# A minibinder for a Clostridiaceae radical SAM protein

The target is a radical SAM protein from Clostridiaceae, possibly just one domain of it.

Target sequence: MEDKILVITSSILDQGALPENRRAGHGPLSVVSDLIDLGVNLVPVPNISKHFDLYRKDITKEEYTEEAYQKYIKSHLVPLVNEVMERVRNGATFLGILSYGADETQRVEPESSPIMIELFRLFDRNCMLTPYYEIKENLPPEEMELIISEIAVSLSI

Starting binder: MEDIEELIEAAKELYEALDDEDKERLAEAIRELLAIAEESGGDGEELIERLLRVIIRNFARRLFYKVRNNPEQRRLFERFKSFR

The predicted pose of the binder on its target:
Amino acid sequence: MEDKILVITSSILDQGALPENRRAGHGPLSVVSDLIDLGVNLVPVPNISKHFDLYRKDITKEEYTEEAYQKYIKSHLVPLVNEVMERVRNGATFLGILSYGADETQRVEPESSPIMIELFRLFDRNCMLTPYYEIKENLPPEEMELIISEIAVSLSI
Amino acid sequence: MEDIEELIEAAKELYEALDDEDKERLAEAIRELLAIAEESGGDGEELIERLLRVIIRNFARRLFYKVRNNPEQRRLFERFKSFR
Repeated sequence: MEDKILVITSSILDQGALPENRRAGHGPLSVVSDLIDLGVNLVPVPNISKHFDLYRKDITKEEYTEEAYQKYIKSHLVPLVNEVMERVRNGATFLGILSYGADETQRVEPESSPIMIELFRLFDRNCMLTPYYEIKENLPPEEMELIISEIAVSLSI
Repeated sequence: MEDIEELIEAAKELYEALDDEDKERLAEAIRELLAIAEESGGDGEELIERLLRVIIRNFARRLFYKVRNNPEQRRLFERFKSFR
């Protein structure tokens, strides 16, 4: 079986990490079942912003700086991207990134998220084209089906 | 987002950059898309454009898997990264 990689934001697997008013449900999003059926390996991006806040406030007790946050983001994303790139060099197919856009503090959106900006930058410097799929809050079922179909088409090419 | 004319231009540009194997695969994918369009009788223009965009993006991805250390790699990547 071929190694097929989709990088996902962690809320796709763990809705419990979101504020209750931003959850689509109590467990993994239903799309996960469809991705399992397609045989896709799901590689989660951790909730880096929450992890940084806990680390800063509870462990180091340091005040926020943008420089520290950017360094923290890189420390988590560089190993993830390097692992994806290594698997691709060994024959894996990189399908792109699937995000759940529910909450700015926990969202991974390209335009407003330093996490997404860095993630795309890391893939871009490898000249790795990164398809991007976003599950918006209250996405209609027919649009969800189109996202799944686009991923499935990517598998047949 | 790109209109149909921009998608066709992108597909032509991509075709010229692909190796012979992937040129043939892209042509086959386009023929299948045209068959779908003909069956729809023109009613599915938005779906056809969406599928064409998916086809372009996937063959561009194949290009960048295969074309490493090519002097044009960065230019081609910048051309097609908007299809992500």

All structures and binding outcomes here are computed predictions, with no experiment behind them.

## Helix 3 and the target's C-terminal region

The N58R mutant, in the binder's third helix, is predicted to gain affinity over the starting design. N58 hydrogen-bonds to target S154 and lies against S154 and I157. Arginine keeps the I157 packing and bonds to that residue's backbone instead, so its reach may suit the end of the target chain. This mutant becomes the reference, the best design so far, on which further substitutions are made.

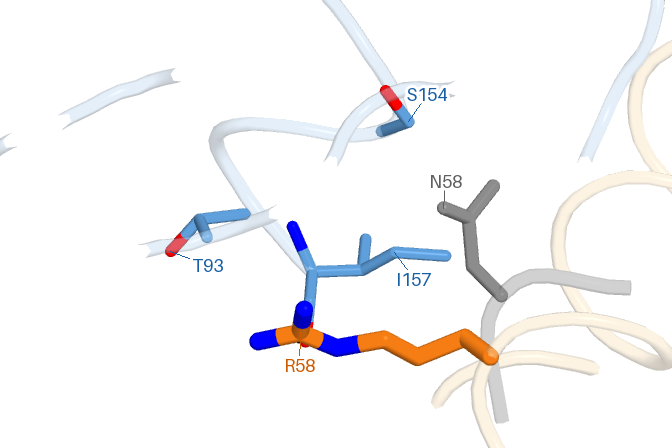
N58R near target T93, S154 and I157, with the old side chain gray, the new one orange and target residues blue. Here and below, any dashes link polar atoms that lie close in one sampled model; the text goes by what most predictions agree on, which may be fewer bonds.

As I read the prediction, R50K with R57W, both in helix 3, is a large loss for binding. In the reference, both arginines form salt bridges to target E150, with R50 also reaching E143 and R57 resting on L129 and P131. The mutant has no reliable bound structure, so I can only suspect that lost charge pairing or added bulk is responsible.

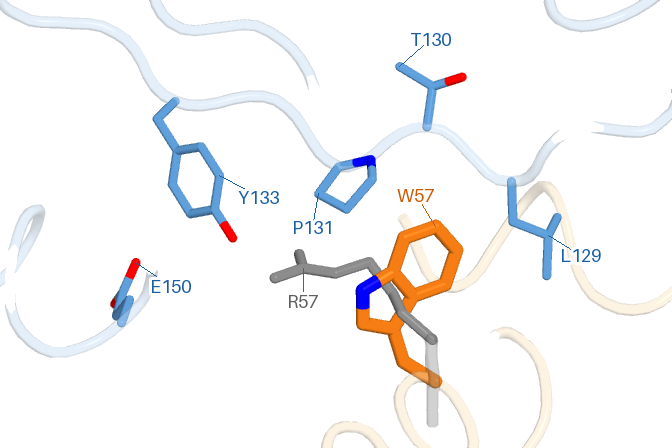
R57W with target L129, T130, P131, Y133 and E150.

## Helix 4 and the binder's tail

When F77W and R84I are applied, modelled contact with the target should weaken sharply. F77, in helix 4, sits against target D124, C127, M128 and L129, while the tail residue R84 touches F120. No trustworthy complex emerges, and the two substitutions cannot be judged separately.

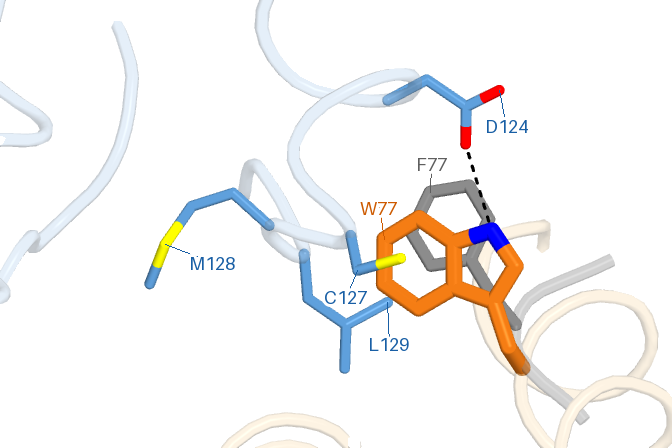
F77W with target D124, C127, M128 and L129.

The F77Y mutant is predicted to lose much of the reference's affinity. Tyrosine adds only a hydroxyl to the ring lying on target D124 and C127–L129, yet the binder's placement becomes uncertain. Perhaps the surroundings, as arranged here, do not accommodate that polar group.

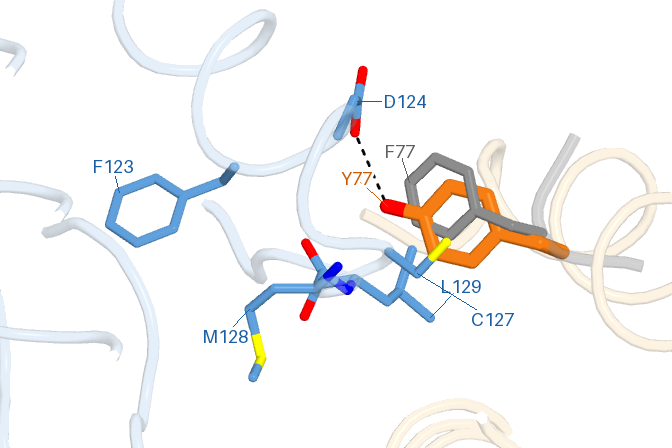
F77Y with target F123, D124, C127, M128 and L129.

The way I see it, E46I with R84Q is a predicted gain for binding. Isoleucine makes no steady target contact, but it removes a helix 3 negative charge from beside target E143. Glutamine moves the tail's contact from F120 to L129 and T130, adding a hydrogen bond to the T130 backbone. Less repulsion or a better anchored tail could each explain the gain, and both substitutions enter the reference.

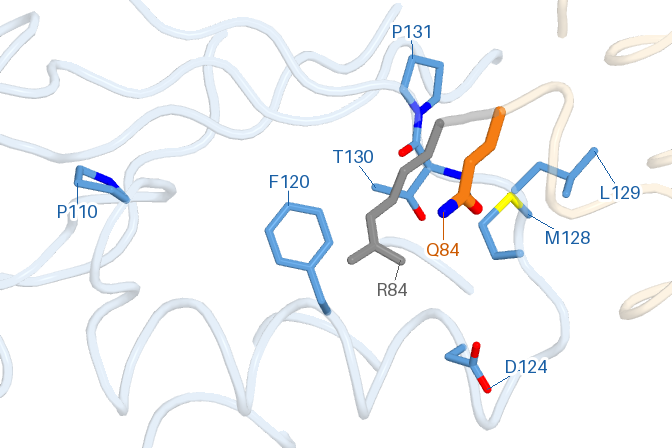
R84Q among target F120, D124 and M128–P131.

## Around the target's 124–131 stretch

With R57Y and F64V in helix 3, modelled contact should weaken. Tyrosine retains the arginine's packing on target L129 and P131 and adds a bond to the T130 backbone. Valine, however, only grazes C127 and L129, where phenylalanine rested on L129. The cost may lie in that thinner packing or in the lost positive charge.

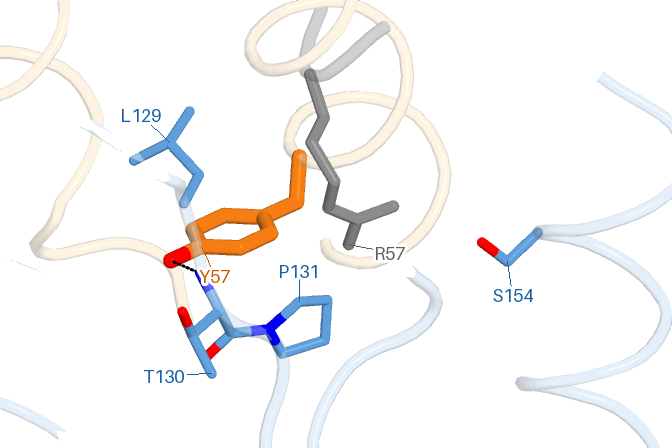
R57Y with target L129, T130, P131 and S154.

The R57N mutant is expected to lose a great deal of affinity, and it yields no dependable complex. This substitution isolates position 57. Asparagine is short and neutral, and probably cannot replace arginine's long reach across target L129 and P131.

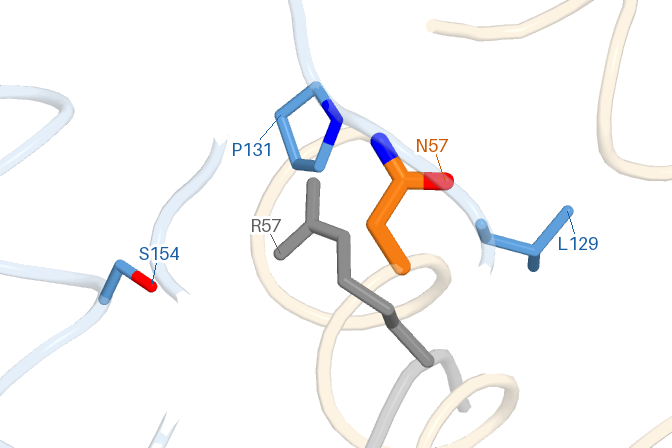
R57N with target L129, P131 and S154.

F77Y, now on the reference carrying E46I and R84Q, reads as a large predicted loss for binding. The phenylalanine still lies on target D124 and C127–L129, and tyrosine again leaves the placement unresolved. The altered tail and position 46 evidently do not compensate.

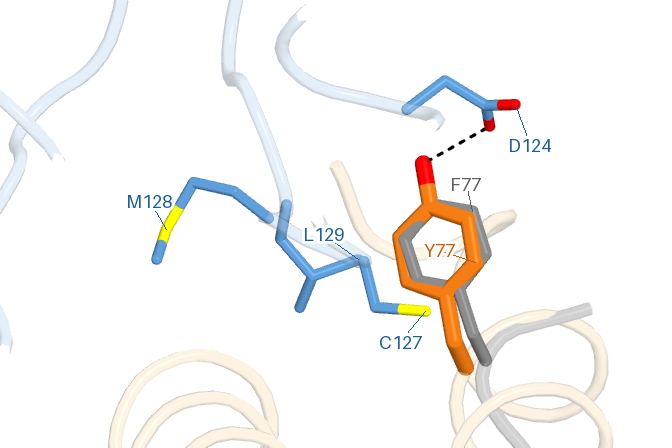
F77Y with target D124, C127, M128 and L129.

When R74Y is applied in helix 4, computed contact should weaken greatly. R74 holds target D124 through both a salt bridge and a backbone hydrogen bond, whereas tyrosine merely leans on C127. Since this substitution comes alone, it is good evidence that the acidic D124 favors a positive partner here.

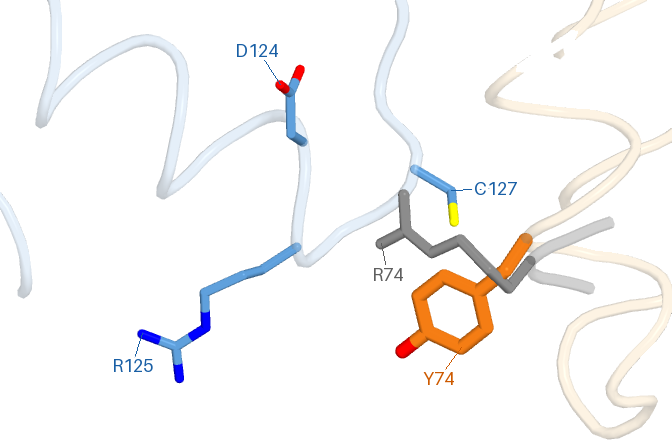
R74Y with target D124, R125 and C127.

The Q73M and F77Y double mutant is predicted to lose affinity heavily. Q73, in helix 4, touches target C127, part of the patch under F77. The complex cannot be modelled convincingly. F77Y alone does the same, so we learn only that methionine offers no rescue.

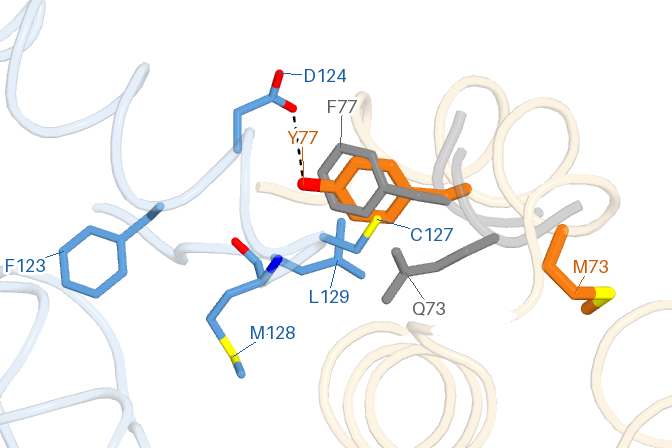
Q73M and F77Y with target F123, D124 and C127–L129.

I read F64W with Q73V as a major predicted loss for binding. The original residues rest on target L129 and C127, respectively, and the mutant finds no credible docking position. Tryptophan might crowd the site, or valine, a poor helix former, might unsettle helix 4.

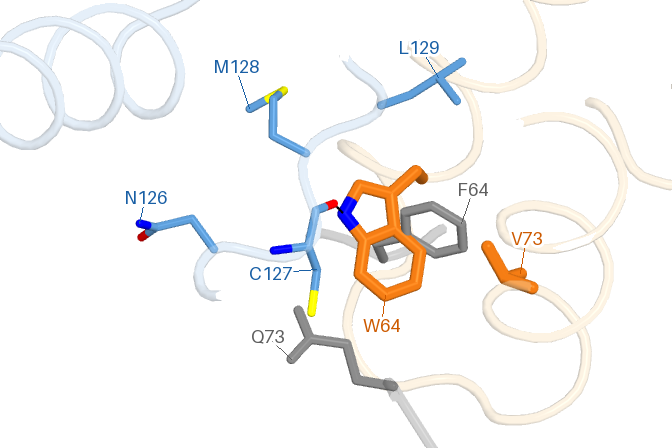
F64W and Q73V with target N126, C127, M128 and L129.

Once R50A and K81L are applied, modelled contact should fall off steeply. R50 bonds to target S149, pairs with E150 and touches V153, while K81 in helix 4 pairs with D124. Neither replacement can form a salt bridge, which may explain why no reliable complex remains, though each one's share is unknown.

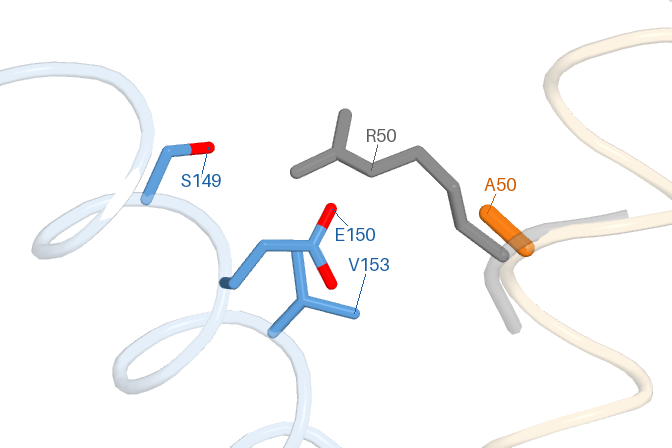
R50A near target S149, E150 and V153, with the mutant laid onto the reference's pose.

The mutant combining R61Q and F77Y is predicted to gain affinity. In helix 3, glutamine keeps arginine's hydrogen bonds to the backbone of target F94 and L129 but stops packing on F94. The binder shifts, and Y77 hydrogen-bonds to D124 while giving up the M128 contact.

F77Y alone fares badly on this same reference, so R61Q changes how it is received, perhaps by permitting a position in which the hydroxyl finds a partner. R61Q is not tested alone. Both substitutions are carried forward.

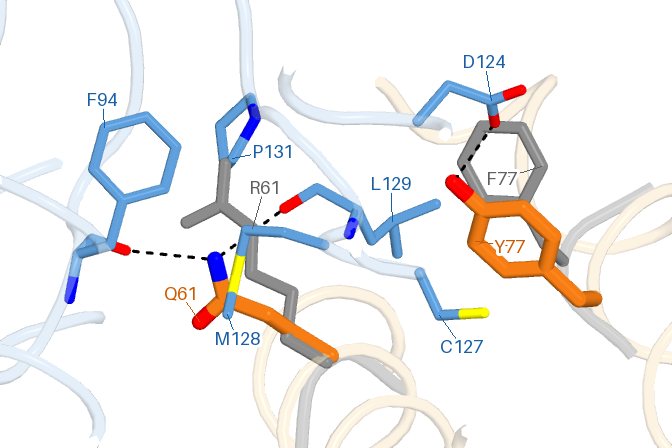
R61Q and F77Y with target F94, D124, C127–L129 and P131, the old binder laid onto the new pose.

## Along helices 3 and 4

To my eye, R50Q with I55L is a large predicted loss for binding. R50 now pairs with target E143 and E150 and rests on L146, whereas glutamine holds no steady contact. Leucine, a little further along helix 3, preserves isoleucine's packing on I157. Position 50 is therefore the likelier cause, though it is not isolated.

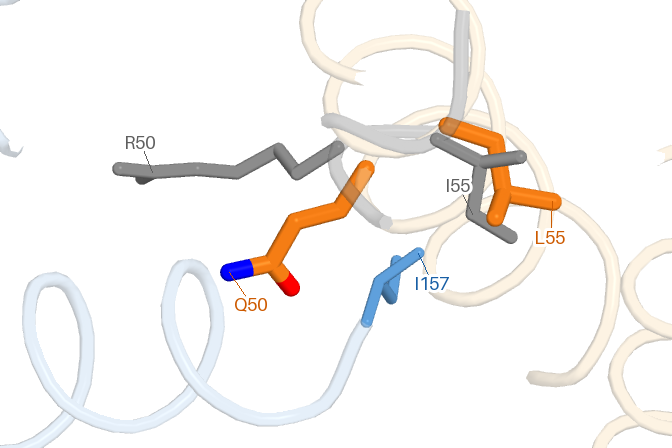
R50Q and I55L with target I157, the old binder laid onto the new pose.

When L51K and K81R are applied, computed contact should weaken. Lysine at 51 in helix 3 still touches target V153, and arginine at 81 keeps the D124 salt bridge and L129 packing. These local contacts do not explain the decline, although binder Q84 does lose its packing on L129 and T130.

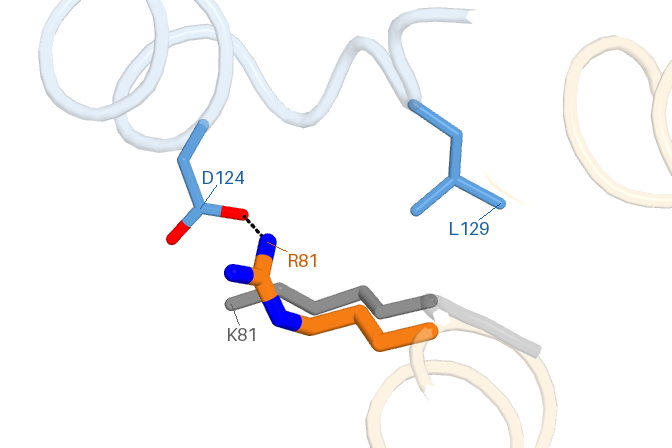
K81R with target D124 and L129.

The V54L and R58L mutant is expected to lose affinity. Leucine at 54 in helix 3 trades target E150 for I157 while staying on V153 and S154. Leucine at 58 packs on S154 and I157 but cannot supply arginine's hydrogen bond to T93. Binder R50 also lets go of E143 and L146, so the extra hydrophobic bulk may not repay what it disturbs.

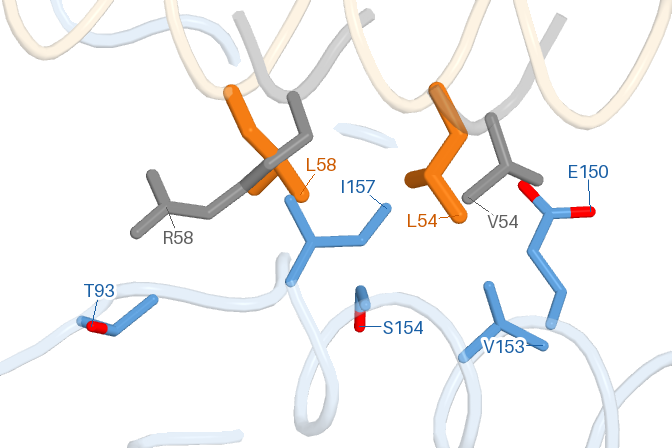
V54L and R58L with target T93, E150, V153, S154 and I157.

The way I see it, R57N with R79K is a predicted loss for binding. Arginine at 57 rests on target P131 and hydrogen-bonds to Y133, while asparagine touches only L129. Position 79, in helix 4, has no steady target contact with either residue. Together with the earlier single mutant, this points to the shortened side chain at 57.

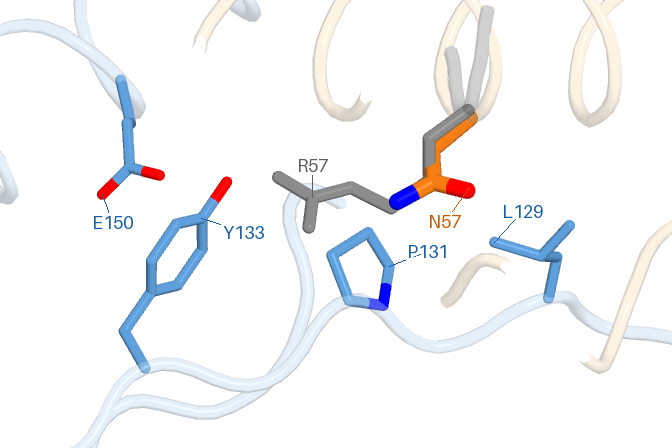
R57N with target L129, P131, Y133 and E150.

With L51Y and F64I in helix 3, modelled contact should strengthen. Tyrosine keeps leucine's packing on target V153 and adds a hydrogen bond to S149. Isoleucine settles on L129, where phenylalanine had come to only brush C127. Either could contribute, and the gain comes even though binder R50 loses its salt bridges. Both substitutions are kept.

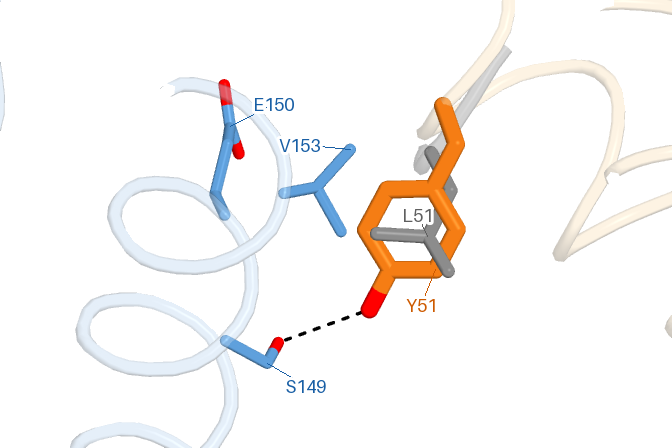
L51Y with target S149, E150 and V153.

## The whole interface

This last mutant is the best overall and is predicted to bind far better than the start, with a confidently modelled interface. It carries E46I, L51Y, N58R, R61Q, F64I, F77Y and R84Q.

Final binder: MEDIEELIEAAKELYEALDDEDKERLAEAIRELLAIAEESGGDGEILIERYLRVIIRRFAQRLIYKVRNNPEQRRLYERFKSFQ

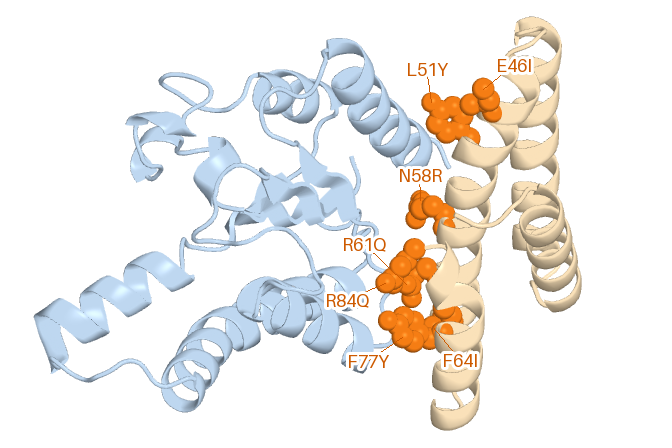
The final complex, with the target pale blue, the binder pale orange and side chains that differ from the start as orange spheres.

Against the target's C-terminal region, the predictions favor a mix of positive charge and packing from helix 3. Binder R53 and R57 pair with target E150, R57 also reaches P131 and Y133, and R58 bonds to the S154 backbone. Binder Y51, V54 and I55 cover target V153 and I157. Arginine also looks safest at 50, though it is only ever replaced alongside another substitution.

Along the target's 124–131 stretch, they favor backbone hydrogen bonds from binder Q61, Y65 and Q84, a hydrophobic side chain such as isoleucine at 64, and an aromatic ring at 77. Target D124 is best met by positive side chains, here R74 and K81.

The predictions argue against shortening R57, replacing R74 with tyrosine, or putting tyrosine at 77 without glutamine at 61. More tentatively, because the evidence comes from double mutants, they disfavor tryptophan at 57, 64 or 77 and an acidic residue at 46 facing target E143.